# Mutating an antibody Fv against a DUF982 domain-containing protein

The target is a DUF982 domain-containing protein from Hyphomicrobiales: MWFQPPVSVMTDKPGLSISISSVERAAEQLLTWQESGPKWRLAVAACLDALGGKGTPDQARAAFVDAAKECGMWLGG

The starting Fv, numbered sequentially along each chain, is VH: QVQLVQSGAEVKKPGSSVKVSCKASGGSKGVSRISWVRQAPGQGLEYLGYILPNPDISRYNQKFKGRVTITADKSTSTAYMELSSLRSEDTAVYYCARGPFRYGSYDDFDYWGQGTMVTVSS VL: DVVMTQSPLSLPVTLGQPASISCRSSQSINEEYEFSYLYWFQQRPGQSPRRLIYKVSNRDSGVPDRFSGSGSGTDFTLKISRVEAEDVGVYYCMQSDLTTSTFGQGTKLEIK

Backbone model:
């Protein structure tokens, strides 16, 4: 379940980033983050809803960007 | 070392509800999924759903939509499964099992509770 | 919705002989793009299920090397090279992904 443009986020390795372009990848990435907040929770829900046919990849992408910004992992997109 | 300890056996009448608890102790840091599975006498395993206690999100097998509710209390590290409108066909052993913080890791369904027998009879 | 189909459902085996259990999924199991994974469980009489194999072919700690898993796509196999008395029980395959998990019907392994 693809979305565009890709979202760039930091990894746990300094100086390394990854590009996320699918709902599945976004959900897996969210579940690796140990800190949580309201945007992170909404992003997990939005990704699961999209994968279950109750939401869109664009909704999941937007929520994922908000979560990445909330936890300081967002780099672009 | 992870341990999952479930509440004791229950006998229920048709039309009532049951709530089974699953207390987790030990384990890794981060968010751990708790899944629920049942097994009717002489039958196979049937998946009910899961909860991510953080961020407090539940998802259910659509077969049980509207009848199953899975919740958690993070302060006691306890997950709960409630099944409503009970029928005799719901007689089963109910298990909880751990899912990983990271999906697909080696700790997915690696620990199971001891099971809780729920008997539904008139 | 993924359907997991096991065969045989009943498997009588002579001690020391090999056993093979088949599991077929209604949809291809894609680890890389869908984070969908295949597992095998053993349930001894009167016990909770125990995980034997994760991600198709990886044995859990403490699982004897006579157990092996293989397969890809829609077809998966659990093999026991030499059946022992302690192997009596029911074996389940399971597919799990980000949204749900689905068990096969189970294969009852008996000695004789």
């Amino acid at each position: 379940m693809w979305f565009q443009p890709p979202v760039s986020v930091m990894t746990d390795k300094p100086g390394l980033s990854i590009s996320i372009s699918s709902v599945e990848r976004a959900a897996e990435q969210l579940l690796t983050w140990q800190e949580s907040g309201p945007k992170w929770r909404l992003a997990v829900a939005a990704c699961l809803d999209a994968l279950g046919g109750k939401g869109t990849p664009d909704q999941a992408r937007a929520a994922f960007v908000d979560a990445a910004k909330e936890c300081g992992m967002w780099l672009g997109g | 070392q992870v341990q999952l300890v479930q509440s004791g056996a229950e006998v229920k009448k048709p039309g009532s509800s049951v709530k089974v608890s699953c207390k987790a102790s030990g384990g890794s840091k981060g968010v751990s999924r708790i899944s629920w599975v049942r097994q009717a006498p002489g039958q196979g395993l049937e998946y009910l759903g899961y909860i991510l206690p953080n961020p407090d999100i539940s998802r259910y097998n659509q077969k049980f939509k509207g009848r199953v509710t899975i919740t958690a209390d993070k302060s006691t590290s306890t997950a709960y499964m409630e099944l409503s409108s009970l029928r005799s066909e719901d007689t089963a052993v109910y298990y909880c099992a751990r899912g990983p913080f990271r999906y697909g890791s080696y700790d997915d369904f690696d620990y199971w509770g001891q099971g809780t027998m729920v008997t539904v009879s008139s | 919705d993924v359907v997991m189909t096991q065969s045989p459902l009943s498997l009588p085996v002579t001690l020391g002989q090999p056993a093979s259990i088949s599991c077929r999924s209604s949809q291809s199991i894609n680890e890389e793009y869908e984070f969908s994974y295949l597992y095998w469980f053993q349930q001894r009489p009167g016990q909770s299920p125990r995980r034997l194999i994760y991600k198709v072919s990886n044995r859990d700690s403490g699982v004897p090397d006579r157990f092996s898993g293989s397969g890809s796509g829609t077809d998966f196999t659990l093999k026991i090279s030499r059946v022992e008395a302690e192997d009596v029980g029911v074996y389940y395959c399971m597919q799990s992904d980000l949204t749900t998990s689905t068990f096969g019907q189970g294969t009852k392994l008996e000695i004789k």

All structures and mutational effects described here come from computation, and none has been measured in an experiment.

## VH I57V/R102H with VL T99V

Combining VH I57V/R102H with VL T99V reduces predicted binding. In the parent, VH I57 in CDR-H2 rests against V44 and A45 on a target helix, and VL T99 in CDR-L3 meets target L51. VH R102 in CDR-H3 has no consistent partner.

The model cannot place the variant reliably, so its contacts are unknown. Shortening the isoleucine could loosen the packing, but any of the three mutations may be responsible. The starting design remains the parent.

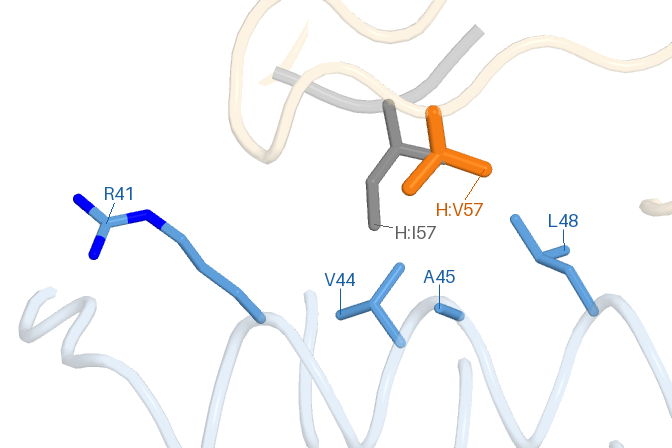
VH I57V near target R41, V44, A45 and L48, with the old side chain in gray, the new one in orange and target residues in blue. The close-ups each come from a single predicted structure, whose polar contacts are dashed; the text counts only contacts that most of the models share.

## VH P55Q/F101Q with VL L98H

The variant carrying VH P55Q/F101Q and VL L98H scores far below the parent. VH P55 in CDR-H2 sits against target W40, R41 and V44, with a backbone hydrogen bond to R41. VH F101 in CDR-H3 covers target L31, T32 and Q34, while VL L98 in CDR-L3 contacts target E24 and L51.

All three nonpolar side chains become polar together, and no dependable binding mode remains. Lost hydrophobic packing is a plausible cause, although the contributions cannot be separated.

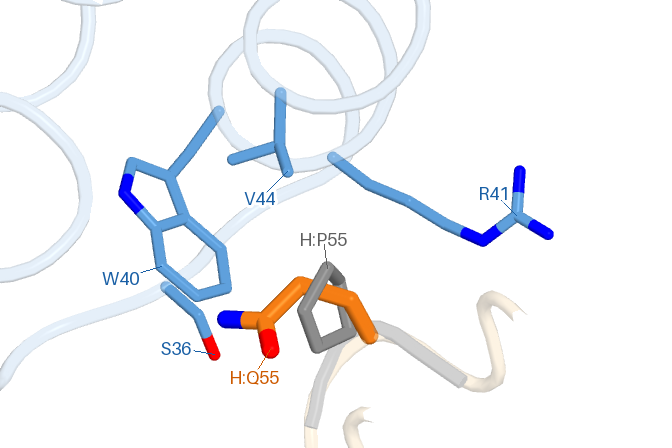
VH P55Q overlaid on the parent's pose, with target S36, W40, R41 and V44.

## VH L52I

VH L52I is predicted to be deleterious. This CDR-H2 leucine only grazes target L31 and V44, yet with isoleucine the docking becomes uncertain. The two residues are the same size, but isoleucine branches closer to the backbone, so the position may be sensitive to shape, perhaps through its support of the loop.

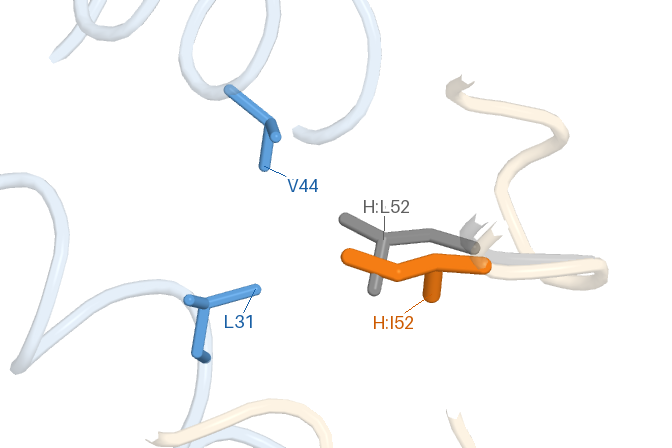
VH L52I laid onto the parent's pose beside target L31 and V44.

## VL F35W

With VL F35W, the Fv is much less likely to bind, by the model. The CDR-L1 phenylalanine lies against target E24, R25 and E28, charged helical residues whose aliphatic stems can support a ring. The tryptophan variant has no convincing placement. Aromatic character alone is apparently not enough, and the larger indole may not fit.

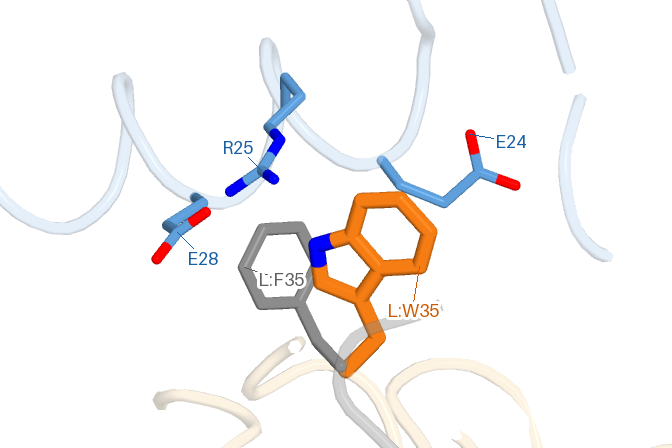
VL F35W with target E24, R25 and E28.

## VH I57T

Predicted binding is sharply reduced by VH I57T. The parent's isoleucine touches target V44 and A45, whereas the threonine variant cannot be positioned with confidence. Threonine keeps the beta branch but is shorter and carries a hydroxyl, which is probably a poor match for two side chains that cannot hydrogen bond to it.

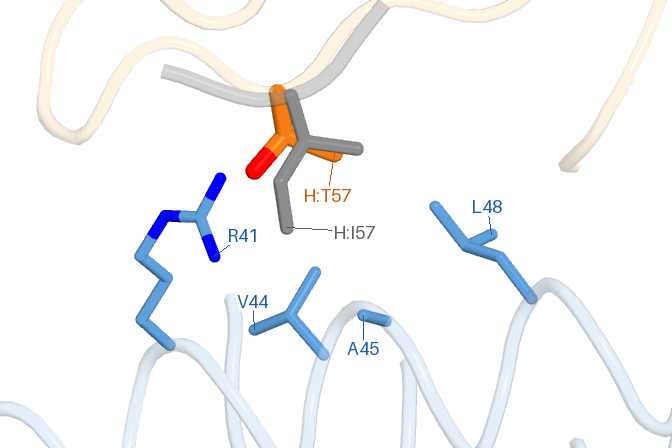
VH I57T superimposed on the parent's pose, with target R41, V44, A45 and L48.

## VH L52I/I57V with VL Y37S

Together, VH L52I/I57V and VL Y37S score below the parent. Both VH positions originally lie by target V44, while VL Y37 in CDR-L1 makes no lasting target contact. The variant's interface is too uncertain to read. VH L52I is unfavorable alone and could account for the decline, so this says little about the other two mutations.

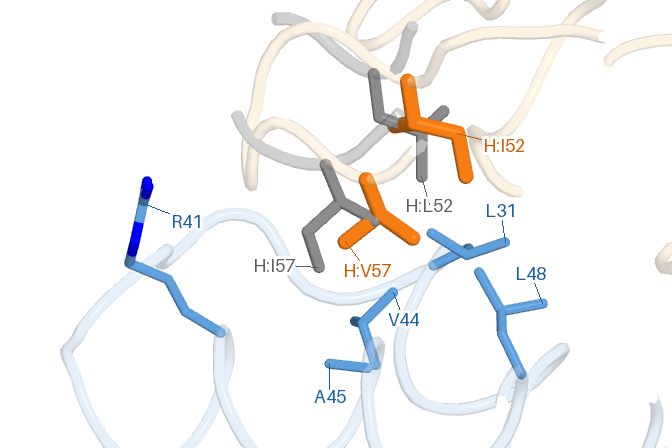
VH I57V and L52I with target L31, R41, V44, A45 and L48.

## VH R102Y

VH R102Y makes the Fv less likely to bind, by the model. The arginine has no regular contact with the target, and the tyrosine variant yields no trustworthy complex. The contacts do not explain this result, though an effect on the shape or charge of CDR-H3 is possible.

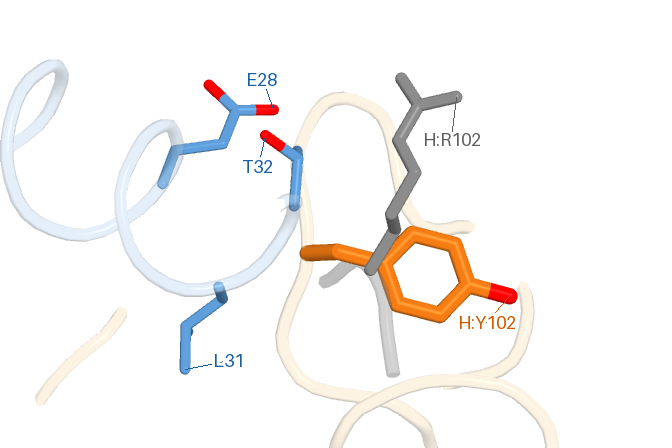
VH R102Y near target E28, L31 and T32.

## VH V31W/P55H/F101Y

The triple mutation VH V31W/P55H/F101Y is predicted to be strongly deleterious. VH V31 in CDR-H1 and VH P55 both lean on target W40 in the parent, and VH F101 lies over target L31, T32 and Q34. Every replacement is larger, and the model no longer settles on an orientation. Crowding around target W40 is a reasonable guess, but no single mutation can be blamed.

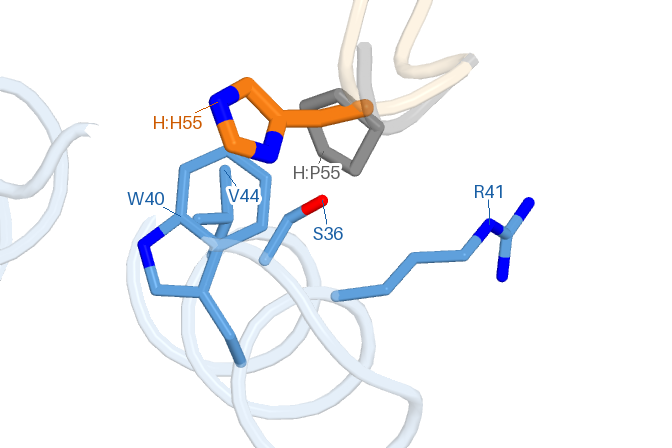
VH P55H overlaid on the parent's pose, with target S36, W40, R41 and V44.

## VH F101K

Predicted binding is essentially unchanged by VH F101K. Lysine keeps none of the ring's steady contacts with target L31, T32 and Q34, and the hydrogen bond from VH N54 to target S36 also disappears. Those interactions may contribute little, or something not evident in the contacts may compensate. With no gain, the parent keeps phenylalanine.

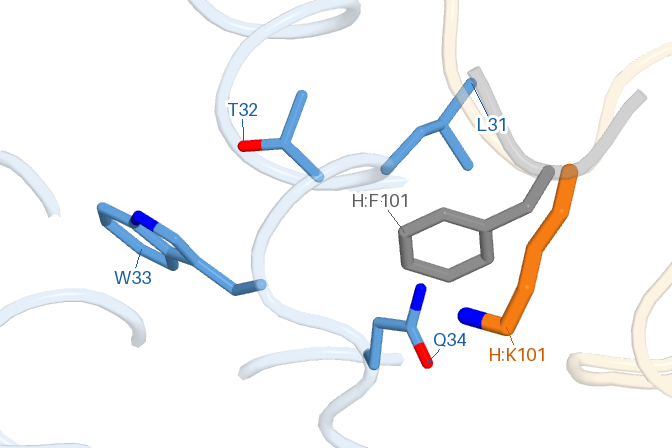
VH F101K with target L31, T32, W33 and Q34.

## VH P55A

VH P55A is predicted to be beneficial. Alanine still touches target W40 but gives up proline's packing with target R41 and V44 and the backbone hydrogen bond to R41. The bond between VH N54 and target S36 is lost as well.

These losses do not explain an improvement. A small residue without proline's backbone constraint may let CDR-H2 sit more comfortably, which would be consistent with the poor results for the combinations containing the larger glutamine or histidine. This variant becomes the parent.

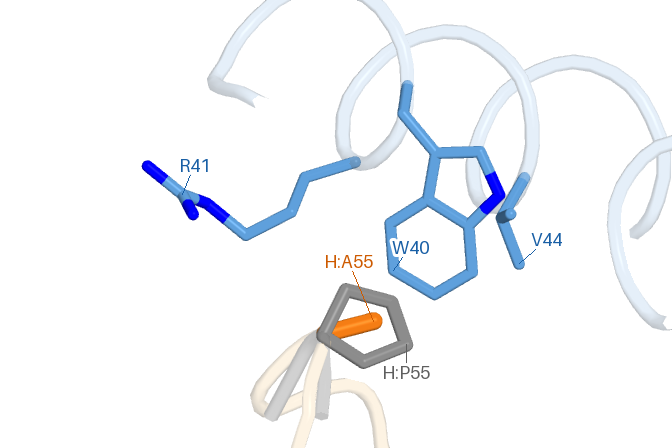
VH P55A with target W40, R41 and V44.

## VH G30N/I57P with VL L98D

Adding VH G30N/I57P and VL L98D greatly reduces predicted binding. In the parent, VH G30 in CDR-H1 has no stable target partner, VH I57 meets target V44 and A45, and VL L98 meets target E24 and L51.

No reliable complex emerges, and each mutation is suspect. Aspartate would put a negative charge beside target E24 and remove nonpolar contact with target L51. Introducing proline or replacing glycine could also distort a loop.

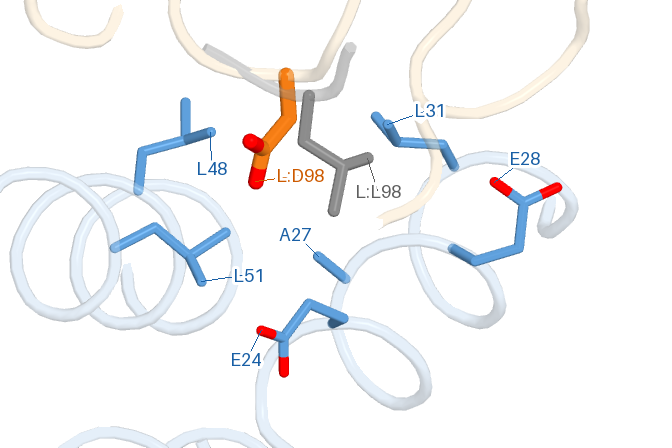
VL L98D laid onto the parent's pose, with target E24, A27, E28, L31, L48 and L51.

## VH I57V/F101W/Y106R

VH I57V/F101W/Y106R scores below the parent. At VH position 57, contact shifts from target V44 and A45 to A45 and L48. VH F101 rests only on target Q34 in this parent, and tryptophan does the same. VH Y106 in CDR-H3 covers target L31, whereas arginine finds no steady partner.

Elsewhere, VH A55 gains contact with target V44, and VH Y103 with target T32. Losing the tyrosine ring over hydrophobic target L31 may outweigh these gains, although that mutation is not tested alone.

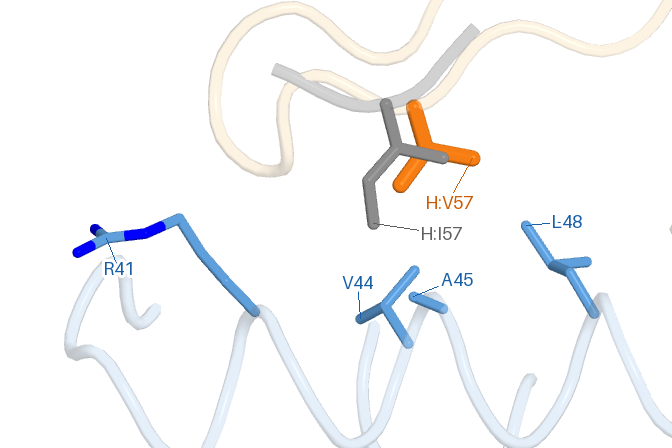
VH I57V with target R41, V44, A45 and L48.

## VH N54Q/I57V/Y103R

VH N54Q/I57V/Y103R scores above the parent. In CDR-H2, VH N54 only brushes target W40 and R41, while the longer glutamine lies properly against W40. VH V57 keeps the isoleucine's contact with target A45 but loses target V44, which VH A55 picks up. In CDR-H3, VH Y103 has no persistent contact, whereas arginine hydrogen bonds to target T32.

The added reach at VH positions 54 and 103 plausibly helps, but the credit belongs to the set. VH I57V also occurs in three unfavorable variants and may simply be tolerated here. All three mutations pass into the new parent.

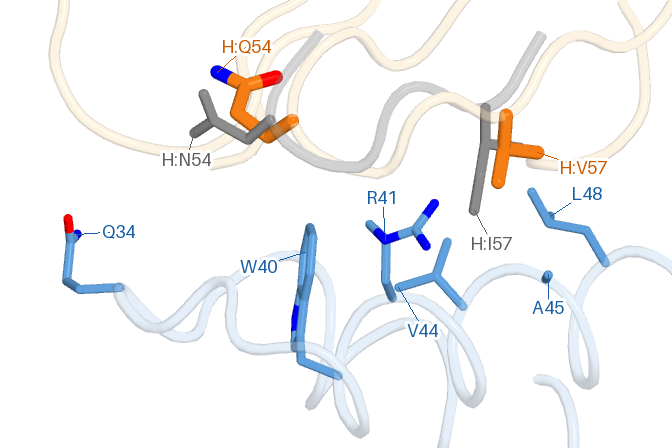
VH I57V and N54Q with target Q34, W40, R41, V44, A45 and L48.

## VH L52G

By the model, VH L52G leaves the Fv far less likely to bind. The leucine makes only light contact with target L31, V44 and L48, but without it the complex is poorly defined. Glycine may leave a cavity or make CDR-H2 too flexible. Together with the isoleucine result, this suggests that both the bulk and the shape of leucine matter, and the parent retains it.

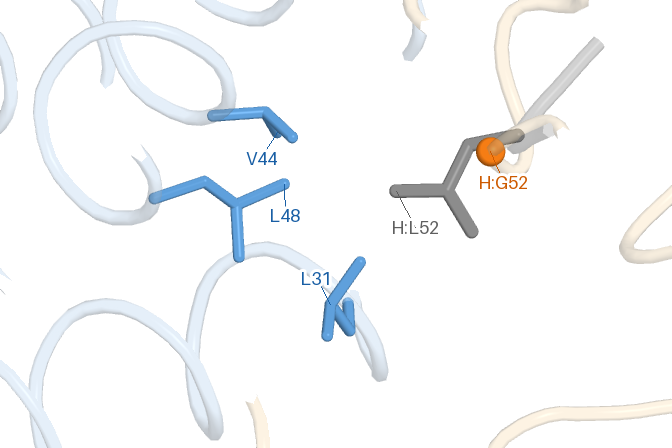
VH L52G superimposed on the parent's pose, with target L31, V44 and L48.

## VH K29R

Predicted binding is improved by VH K29R. Neither lysine nor arginine at this CDR-H1 position engages the target consistently. The differences appear in CDR-H3, where VH F101 gains contact with target E28 and T32, and VH Y106 with target L31. The effect is presumably indirect, perhaps a small adjustment in how the loops sit. The mutation is kept.

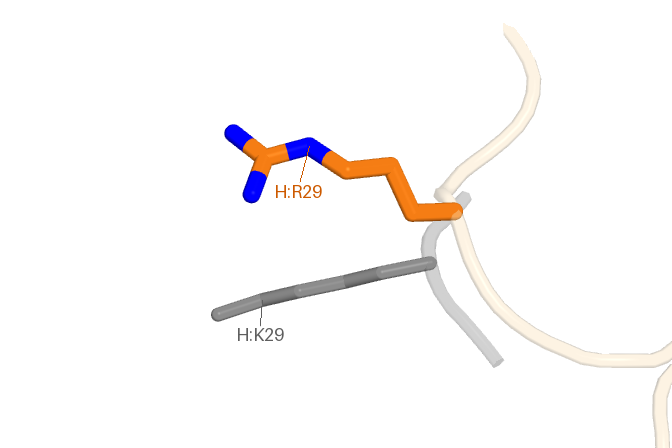
VH K29R, with no target residue close enough to be drawn.

## The resulting Fv: VH K29R/N54Q/P55A/I57V/Y103R

The best design overall is VH: QVQLVQSGAEVKKPGSSVKVSCKASGGSRGVSRISWVRQAPGQGLEYLGYILPQADVSRYNQKFKGRVTITADKSTSTAYMELSSLRSEDTAVYYCARGPFRRGSYDDFDYWGQGTMVTVSS VL: DVVMTQSPLSLPVTLGQPASISCRSSQSINEEYEFSYLYWFQQRPGQSPRRLIYKVSNRDSGVPDRFSGSGSGTDFTLKISRVEAEDVGVYYCMQSDLTTSTFGQGTKLEIK

It carries five VH mutations and an unchanged VL. It scores far above the starting Fv, and its interface is modelled with confidence.

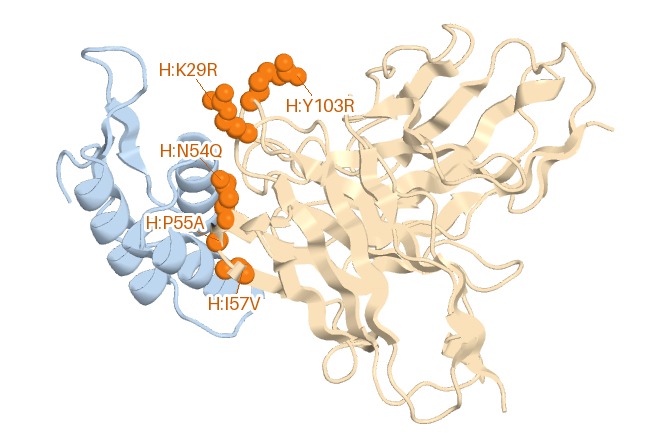
The whole final complex, with the target in pale blue, the Fv in pale orange and the side chains that differ from the start as orange spheres.

## What this target wants from a binder

Around target W40, V44 and A45, the predictions favor compact nonpolar side chains at VH V31, A55 and V57, with VH Q54 lying against the tryptophan. VH L52 is best kept despite its light contacts. Nearby, VH R59 forms a salt bridge with target D49 and a hydrogen bond to the backbone of target A45, though no variant tests its importance.

Around target L31 and T32, the favored design presents the rings of VH F101 and Y106 and a hydrogen bond from VH R103. The ring at VH position 101 may be dispensable, since lysine is neutral there in the starting Fv. Arginine is preferred over lysine at VH position 29 and over tyrosine at VH position 102, for reasons that direct contacts do not reveal.

On the VL side, the predictions favor F35 against target E24, R25 and E28. Keeping a hydrophobic VL L98 beside target L51 also looks preferable, although that evidence comes only from combined mutations.

The clearest things to avoid are tryptophan at VL position 35, threonine at VH position 57, and glycine or isoleucine at VH position 52. With less certainty, the predictions also disfavor larger polar residues at VH position 55 and polar or acidic ones at VL position 98.